Mutating a nanobody against the ferredoxin YfaE

The target was YfaE, a 2Fe-2S ferredoxin from Enterobacterales: MKAWLRRKNDSKKLEINYQGTTFIGNNQQILLEQLEMQGLRIPYSCRAGICGACRLTLESGEVSPLKASAIGKDGTVLACSCIPSSDVVLG

The starting binder was a 118-residue nanobody: QVQLVEYGGGSVQAGGYLRLSCVASGSDSSLIWTGWYRQAPGKERELVASILGDGGTDYADSVKGRFTISRDNAKNTVYLQMNSLKPEDTAVYYCAALAASRNYYLYWGQGTQVTVSS

Predicted complex (target, then binder):
Amino acid sequence: MKAWLRRKNDSKKLEINYQGTTFIGNNQQILLEQLEMQGLRIPYSCRAGICGACRLTLESGEVSPLKASAIGKDGTVLACSCIPSSDVVLG
Amino acid sequence: QVQLVEYGGGSVQAGGYLRLSCVASGSDSSLIWTGWYRQAPGKERELVASILGDGGTDYADSVKGRFTISRDNAKNTVYLQMNSLKPEDTAVYYCAALAASRNYYLYWGQGTQVTVSS
Repeated sequence: MKAWLRRKNDSKKLEINYQGTTFIGNNQQILLEQLEMQGLRIPYSCRAGICGACRLTLESGEVSPLKASAIGKDGTVLACSCIPSSDVVLG
Repeated sequence: QVQLVEYGGGSVQAGGYLRLSCVASGSDSSLIWTGWYRQAPGKERELVASILGDGGTDYADSVKGRFTISRDNAKNTVYLQMNSLKPEDTAVYYCAALAASRNYYLYWGQGTQVTVSS
């Protein structure tokens, strides 16, 4: 196993900015869960990425989607169906 | 704690096929989602295919009709059948699985190399 592959798959801390509020998150838990752990109220209905209620604008950064529709062509992501993979800025 | 190990990577000529296996082990509770990602050098990691605990599947457009994800619950194994392979499929393939018991925690495997020569 190559060292750089381990670093990409290892748990790491990263910065999450949501509408101007920044906190330390991680690359291991669903984005919606991390926002809710900070007391932020994000709409959701199904938590499975079906209804689209958890859609947020991804202003910068990358996420690992859990389904193809979790990343919108319009620069949005479904918070309930993706995991941050870098520092992210969300609108 | 869940450990995921990928098997079945290797080198193959274009038009060929490979079958990847993702074997899950550990004491964590049920996995509600398992997926395959891939990452080519210089590119971002992308979701290839996924399967829900209830059997629902999802595929990236680039692999629809060529790749099939499936699960064998008795063996705690998820498979990715890759047919009609193209050089563009060359990447490290990673298995990942989501555990609801740890507040939707995502576990990752270590990756397996797939190389498709023209």

The site on the target took in loop residues K8, N9, Q28, Q29, I30, E62, L66 and K67, strand residues S64, P65 and I83, and helix residues E33 and A68. At the outset, the binder's W33, Y37, L47 and D58 lay along the target's S64 to A68 stretch, while its CDR3 loop covered Q28 to I30, E33 and I83. Numbering is sequential along each chain, with no antibody scheme applied.

All structures and binding effects here are computed estimates that only experiments could confirm. Each step mutated the parent, meaning the best binder so far, and was compared with it.

Step 1. Predicted affinity for the target after W33I and Y104K was reduced. In the parent, W33 in CDR1 packed against target L66 and hydrogen-bonded to its backbone, while Y104 in CDR3 rested on target I30 and E33. Isoleucine has no side-chain hydrogen bond to offer, though lysine might have paired with the glutamate. The variant had no reliable pose, and the two effects could not be separated.

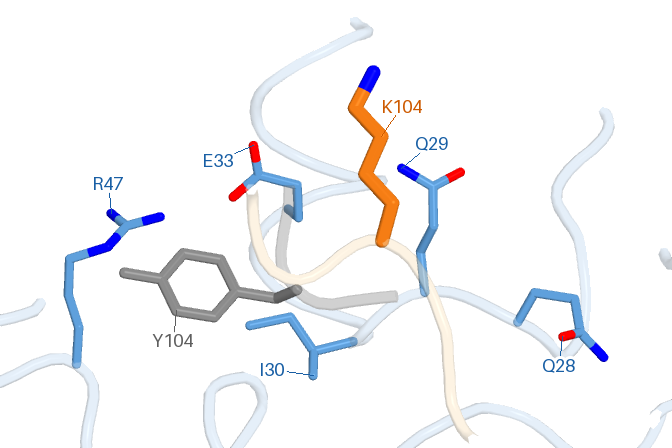
Y104K near target Q28, Q29, I30 and E33, with the old side chain in gray, the new one in orange and target residues in blue. Each close-up shows one of several predicted models, with close polar atoms joined by dashes; a bond that most other predictions lack is treated as absent in the text.

Step 2. As for L31I and Y104R, the binder ended up binding better in the model. Position 31 in CDR1 had no stable contact with either side chain. R104 exchanged the tyrosine's packing on target I30 and E33 for a salt bridge with E33, while the binder's Y105 lost its hydrogen bond to target Q28. The charge pair is the likeliest explanation, although arginine was not tested alone. Both mutations were carried forward.

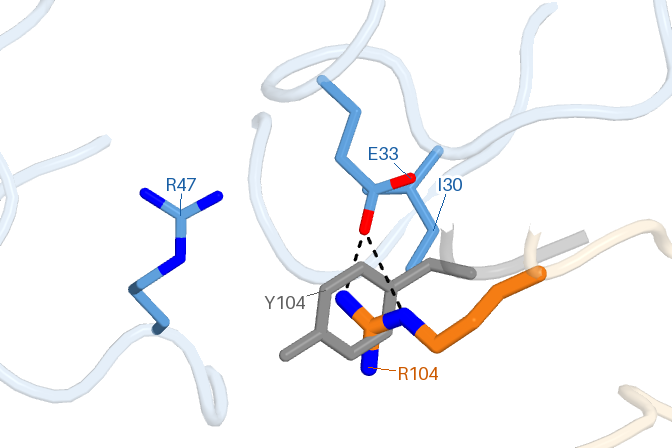
Y104R beside target I30, E33 and R47.

Step 3. W33Q with R104Y was predicted to be a large regression from the parent, and no dependable pose emerged. Restoring tyrosine removed the charge that paired with target E33. Glutamine can donate a hydrogen bond, but lacks the broad ring that W33 laid against target L66. The starting binder had docked with Y104, which casts suspicion on W33Q without isolating it.

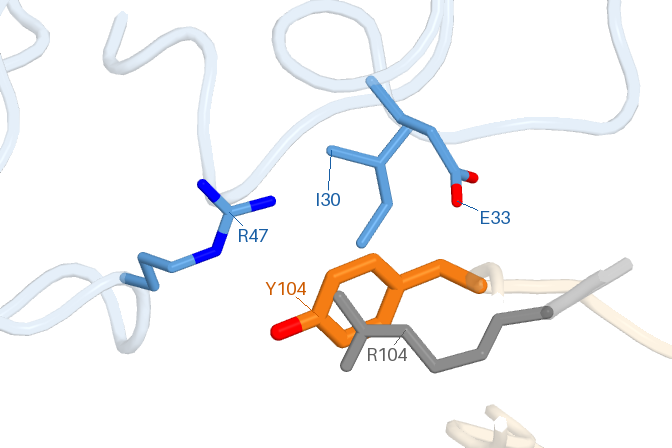
R104Y with target I30, E33 and R47.

Step 4. The D58G and L106Y variant was expected to engage the target far less strongly than the parent did. D58 in CDR2 had packed on target K67 and hydrogen-bonded to the backbone of A68. L106 in CDR3 had made backbone hydrogen bonds with target Q28 and packed against Q28 and I83. Glycine removes a side chain and tyrosine may crowd the leucine's niche, but without a trustworthy pose either could have been responsible.

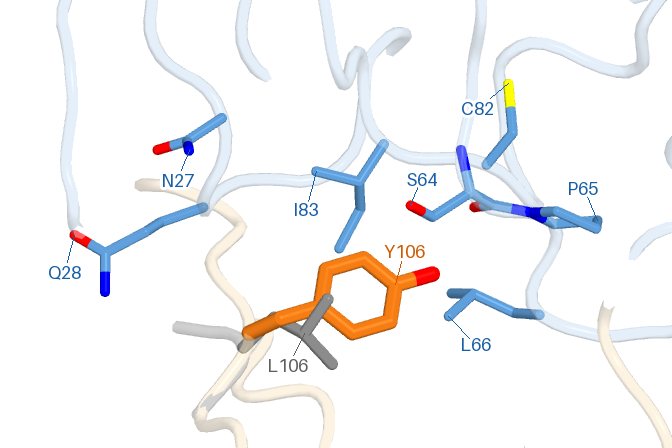
L106Y laid onto the parent's pose, among target N27, Q28, L66 and I83.

Step 5. With S50A and D58N, predicted binding moved downward. Position 50 in CDR2 only grazed target L66 before and after, and N58 kept both the packing on target K67 and the hydrogen bond to A68, so the contacts did not explain the drop. Losing a negative charge beside the lysine may have mattered, as may losing the serine hydroxyl.

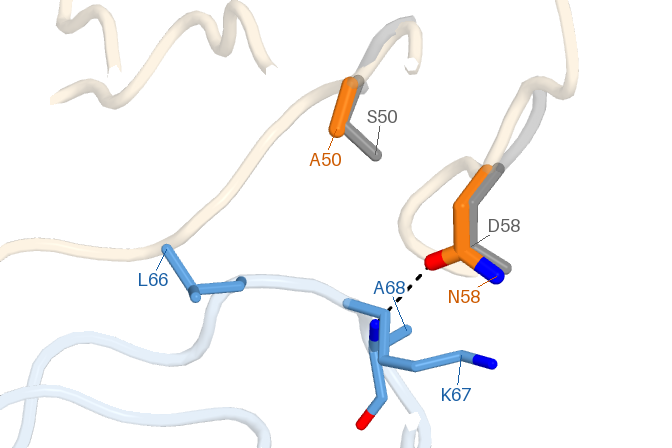
D58N and S50A next to target L66, K67 and A68.

Step 6. Computed affinity after D58N and L106S was sharply reduced, and the binder could not be placed with confidence. D58N had still allowed a pose in step 5, alongside S50A, so L106S may have added to the damage. Serine retains the backbone atoms that bonded to target Q28, but is too small and polar to replace leucine against target I83.

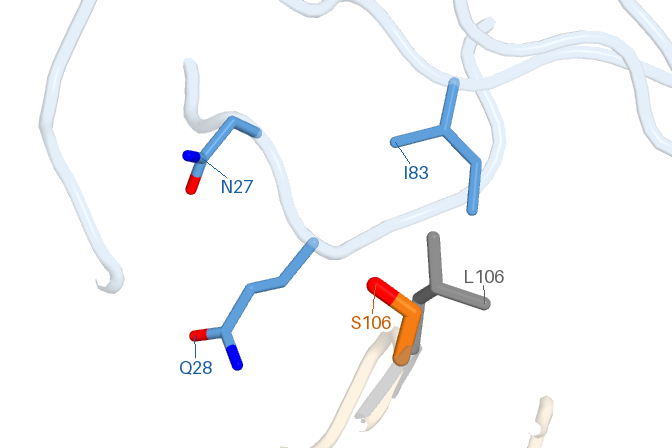
L106S laid onto the parent's pose, near target N27, Q28 and I83.

Step 7. As for Y105L, the binder was predicted to bind better. Leucine packed on target Q28 and Q29 as tyrosine had, and the tyrosine's hydrogen bond had already gone in step 2. In the binder's framework, W108 shifted its packing from target N9 to K8 and gained a backbone hydrogen bond to N9, while R45 lost its bond to N9. The smaller side chain may have let the binder settle differently. Y105L joined the parent.

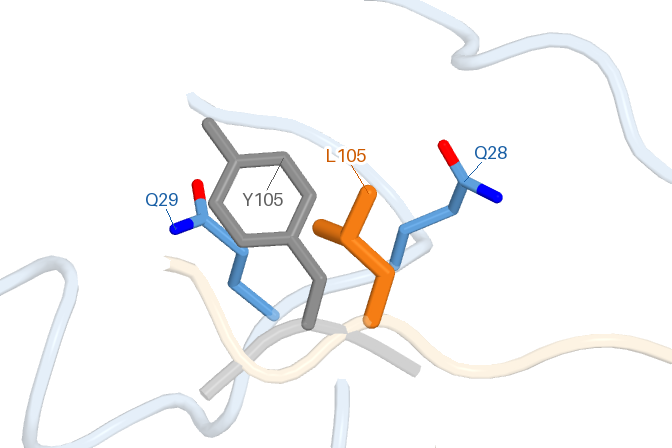
Y105L against target Q28 and Q29.

Step 8. D58F came out as a large predicted regression, with no credible pose. As a lone mutation, it showed how sensitive this position was. Phenylalanine cannot reproduce aspartate's hydrogen bond to the backbone of target A68, and it puts a bulky, uncharged ring beside target K67.

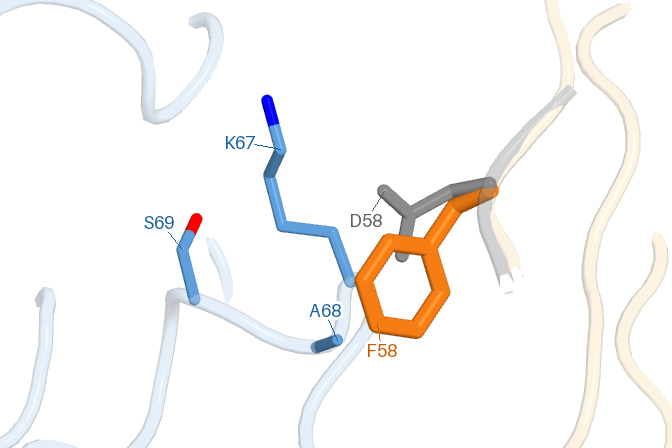
D58F laid onto the parent's pose, by target K67, A68 and S69.

Step 9. The S50Y and R104H variant engaged the target less strongly than the parent in the prediction. H104 packed on target I30 and E33 and hydrogen-bonded to E33, but the salt bridge was gone, as expected for a mostly neutral side chain. Y50 reached target K67, while the binder's D58 lost its hold on both K67 and A68, possibly displaced by the ring. The new contacts apparently did not repay these losses.

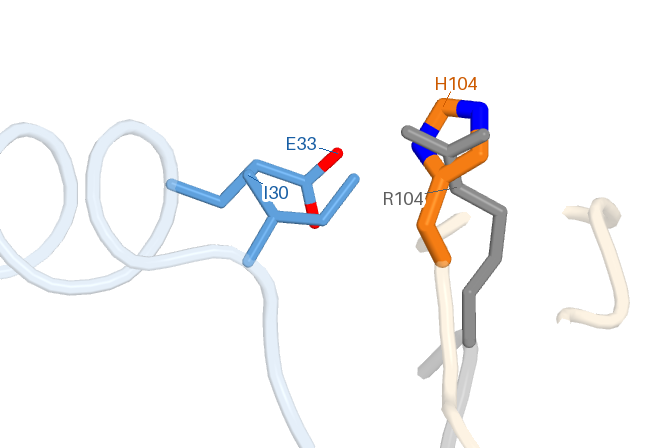
R104H alongside target I30 and E33.

Step 10. With L105T, predicted binding moved in neither direction to speak of. Threonine still packed on target Q28 but no longer on Q29, suggesting that this position did not depend on covering both glutamines. The parent kept leucine.

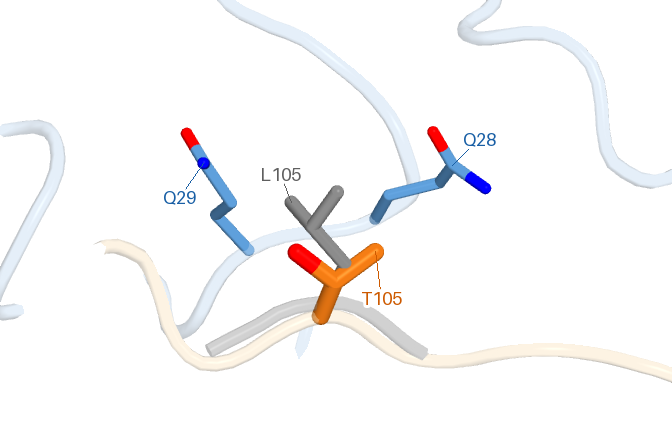
L105T near target Q28 and Q29.

Step 11. Modelled affinity after L98D and R104T was greatly reduced, and no reliable pose was found. L98 in CDR3 had only brushed target I30, L66 and I83, but all are hydrophobic and would make poor company for a carboxylate. Threonine at 104 also gave up the salt bridge with target E33. Either change could account for the result.

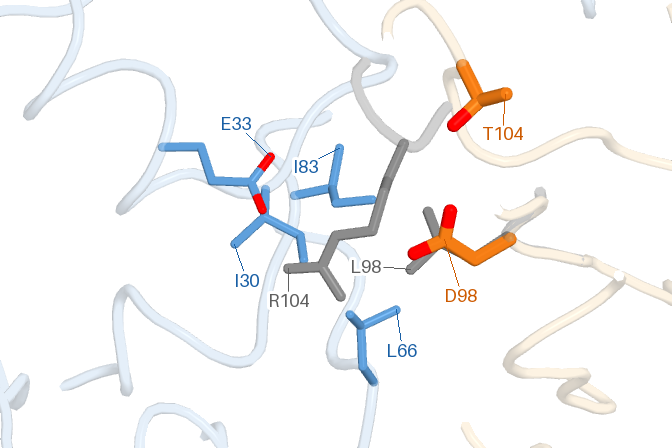
R104T and L98D laid onto the parent's pose, with target I30, E33, L66 and I83.

Step 12. As for W33H, the binder ended up with weaker predicted binding. Histidine preserved the packing on target L66 and the hydrogen bond to its backbone, and the binder's S50 gained a bond to that backbone too. However, the binder's L47 lost its packing on target P65 and L66. Tryptophan's larger ring probably supported this hydrophobic patch in a way that a hydrogen bond alone could not.

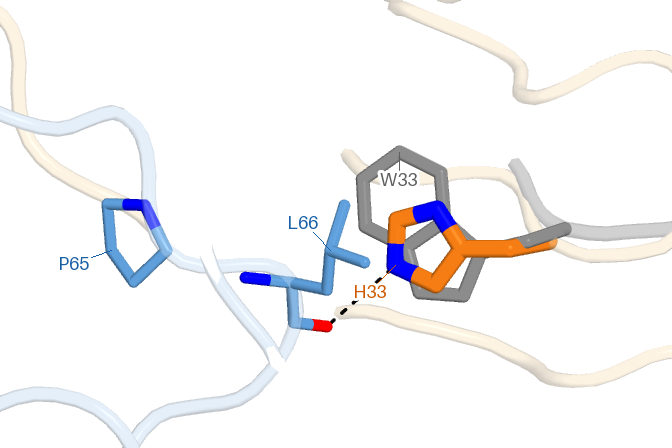
W33H at target P65 and L66.

Step 13. D58S was a steep regression from the parent by computation. Serine made no lasting contact with the target, giving up both the packing on K67 and the hydrogen bond to A68. Being polar was evidently not enough, and the position seemed to need aspartate's reach and perhaps its charge.

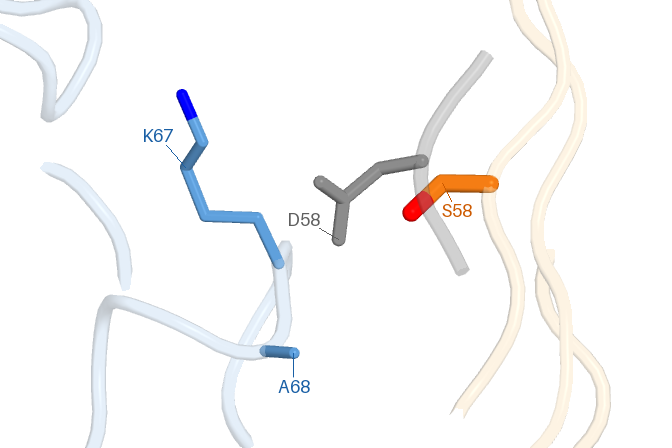
D58S with target K67 and A68.

Step 14. The T34M and A100Y variant was predicted to engage the target more strongly than the parent did. Neither position, 34 in CDR1 or 100 in CDR3, contacted the target consistently before or after. Elsewhere, the binder's S50 gained a hydrogen bond to the backbone of target L66, and its L47 stopped packing on L66. Similar shifts accompanied a loss in step 12, so they hardly explain this gain. An indirect effect on loop shape is possible. Both mutations were kept.

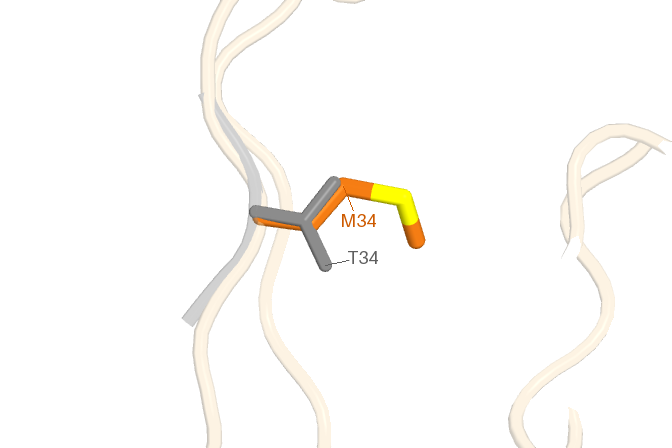
T34M, with no target residue close enough to be drawn.

Step 15. With S30T and G56S, predicted binding stayed about level. These CDR1 and CDR2 positions had no regular contact with the target in either form, which fits their tolerance of modest changes. Neither mutation was adopted.

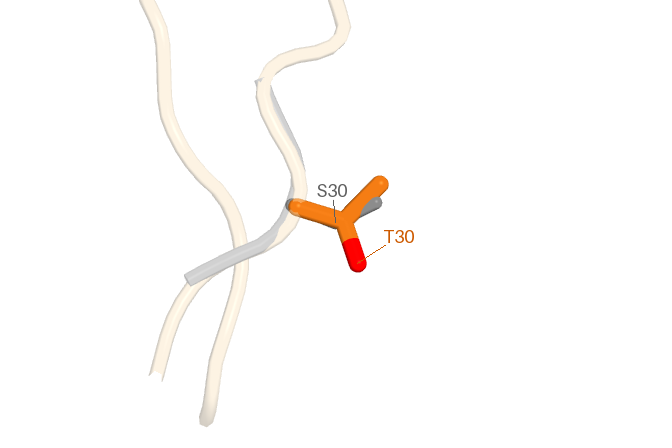
S30T, with no target residue within drawing distance.

Step 16. Expected affinity after L105I and Y107E was much reduced. I105 packed on target Q28 and Q29, where this parent's leucine touched only Q29. Y107 in CDR3 had packed on target N9, but glutamate made no stable contact, and the binder's W108 lost its backbone hydrogen bond to N9. The binder's Q39, R45 and L98 gained contacts with target K8, N9 and L66, respectively, to no net benefit. Since position 105 had tolerated threonine, also branched near the backbone, Y107E is the likelier cause, though it was not isolated.

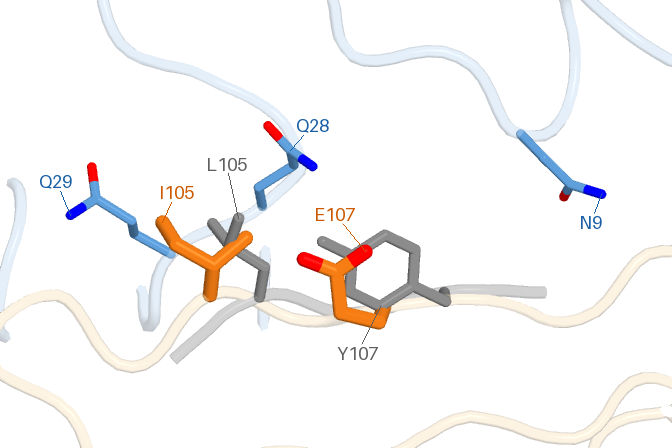
L105I and Y107E near target N9, Q28 and Q29.

Step 17. As for T57P and N103S, the binder was modelled as binding about as well as before. Position 57 in CDR2 stayed without stable contact, and position 103 in CDR3 only skimmed target Q29 with either side chain. The parent remained unchanged.

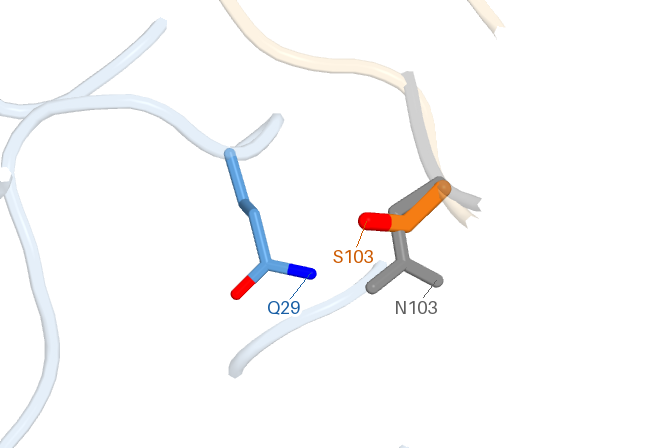
N103S beside target Q29.

The best design overall came from step 14 and carried L31I, T34M, A100Y, Y104R and Y105L. Its predicted binding was far better than the starting binder's, with moderate confidence in the modelled interface.

Its sequence was: QVQLVEYGGGSVQAGGYLRLSCVASGSDSSIIWMGWYRQAPGKERELVASILGDGGTDYADSVKGRFTISRDNAKNTVYLQMNSLKPEDTAVYYCAALAYSRNRLLYWGQGTQVTVSS

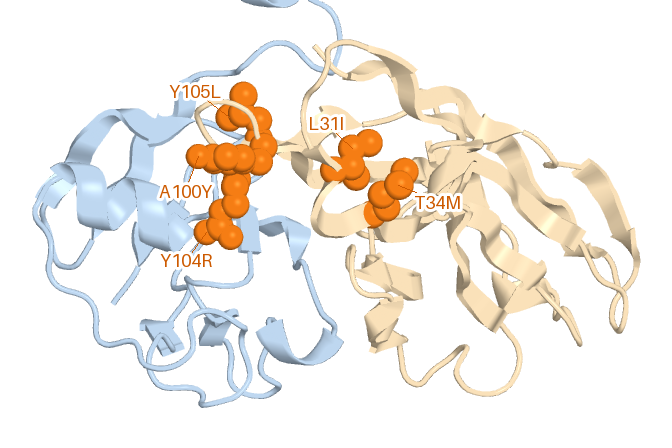
The whole final complex, with the target in pale blue, the binder in pale orange and the side chains that differ from the start as orange spheres.

Against this target, the predictions favor a firm hold on the S64 to A68 stretch. That means a large aromatic hydrogen-bond donor, tryptophan, at binder position 33 for target L66, and aspartate at 58 for target K67 and the A68 backbone. Every variant that replaced either one fared worse, including the single mutations. The binder's Y37, L47 and S50 complete this patch, though their individual importance was not tested.

In CDR3, the predictions favor arginine at 104 opposite target E33, leucine at 106 against Q28 and I83, and tyrosine at 107 beside N9, all on evidence from paired mutations. Position 105 did better with leucine than tyrosine and also accepted threonine. I31, M34 and Y100 are worth retaining, although their separate contributions are unknown.

The computed results argue against shrinking W33, changing the size or charge of D58 and giving up the salt bridge to target E33. More tentatively, they discourage a bulky ring at binder position 50, serine or tyrosine at 106, and acidic side chains at 98 or 107.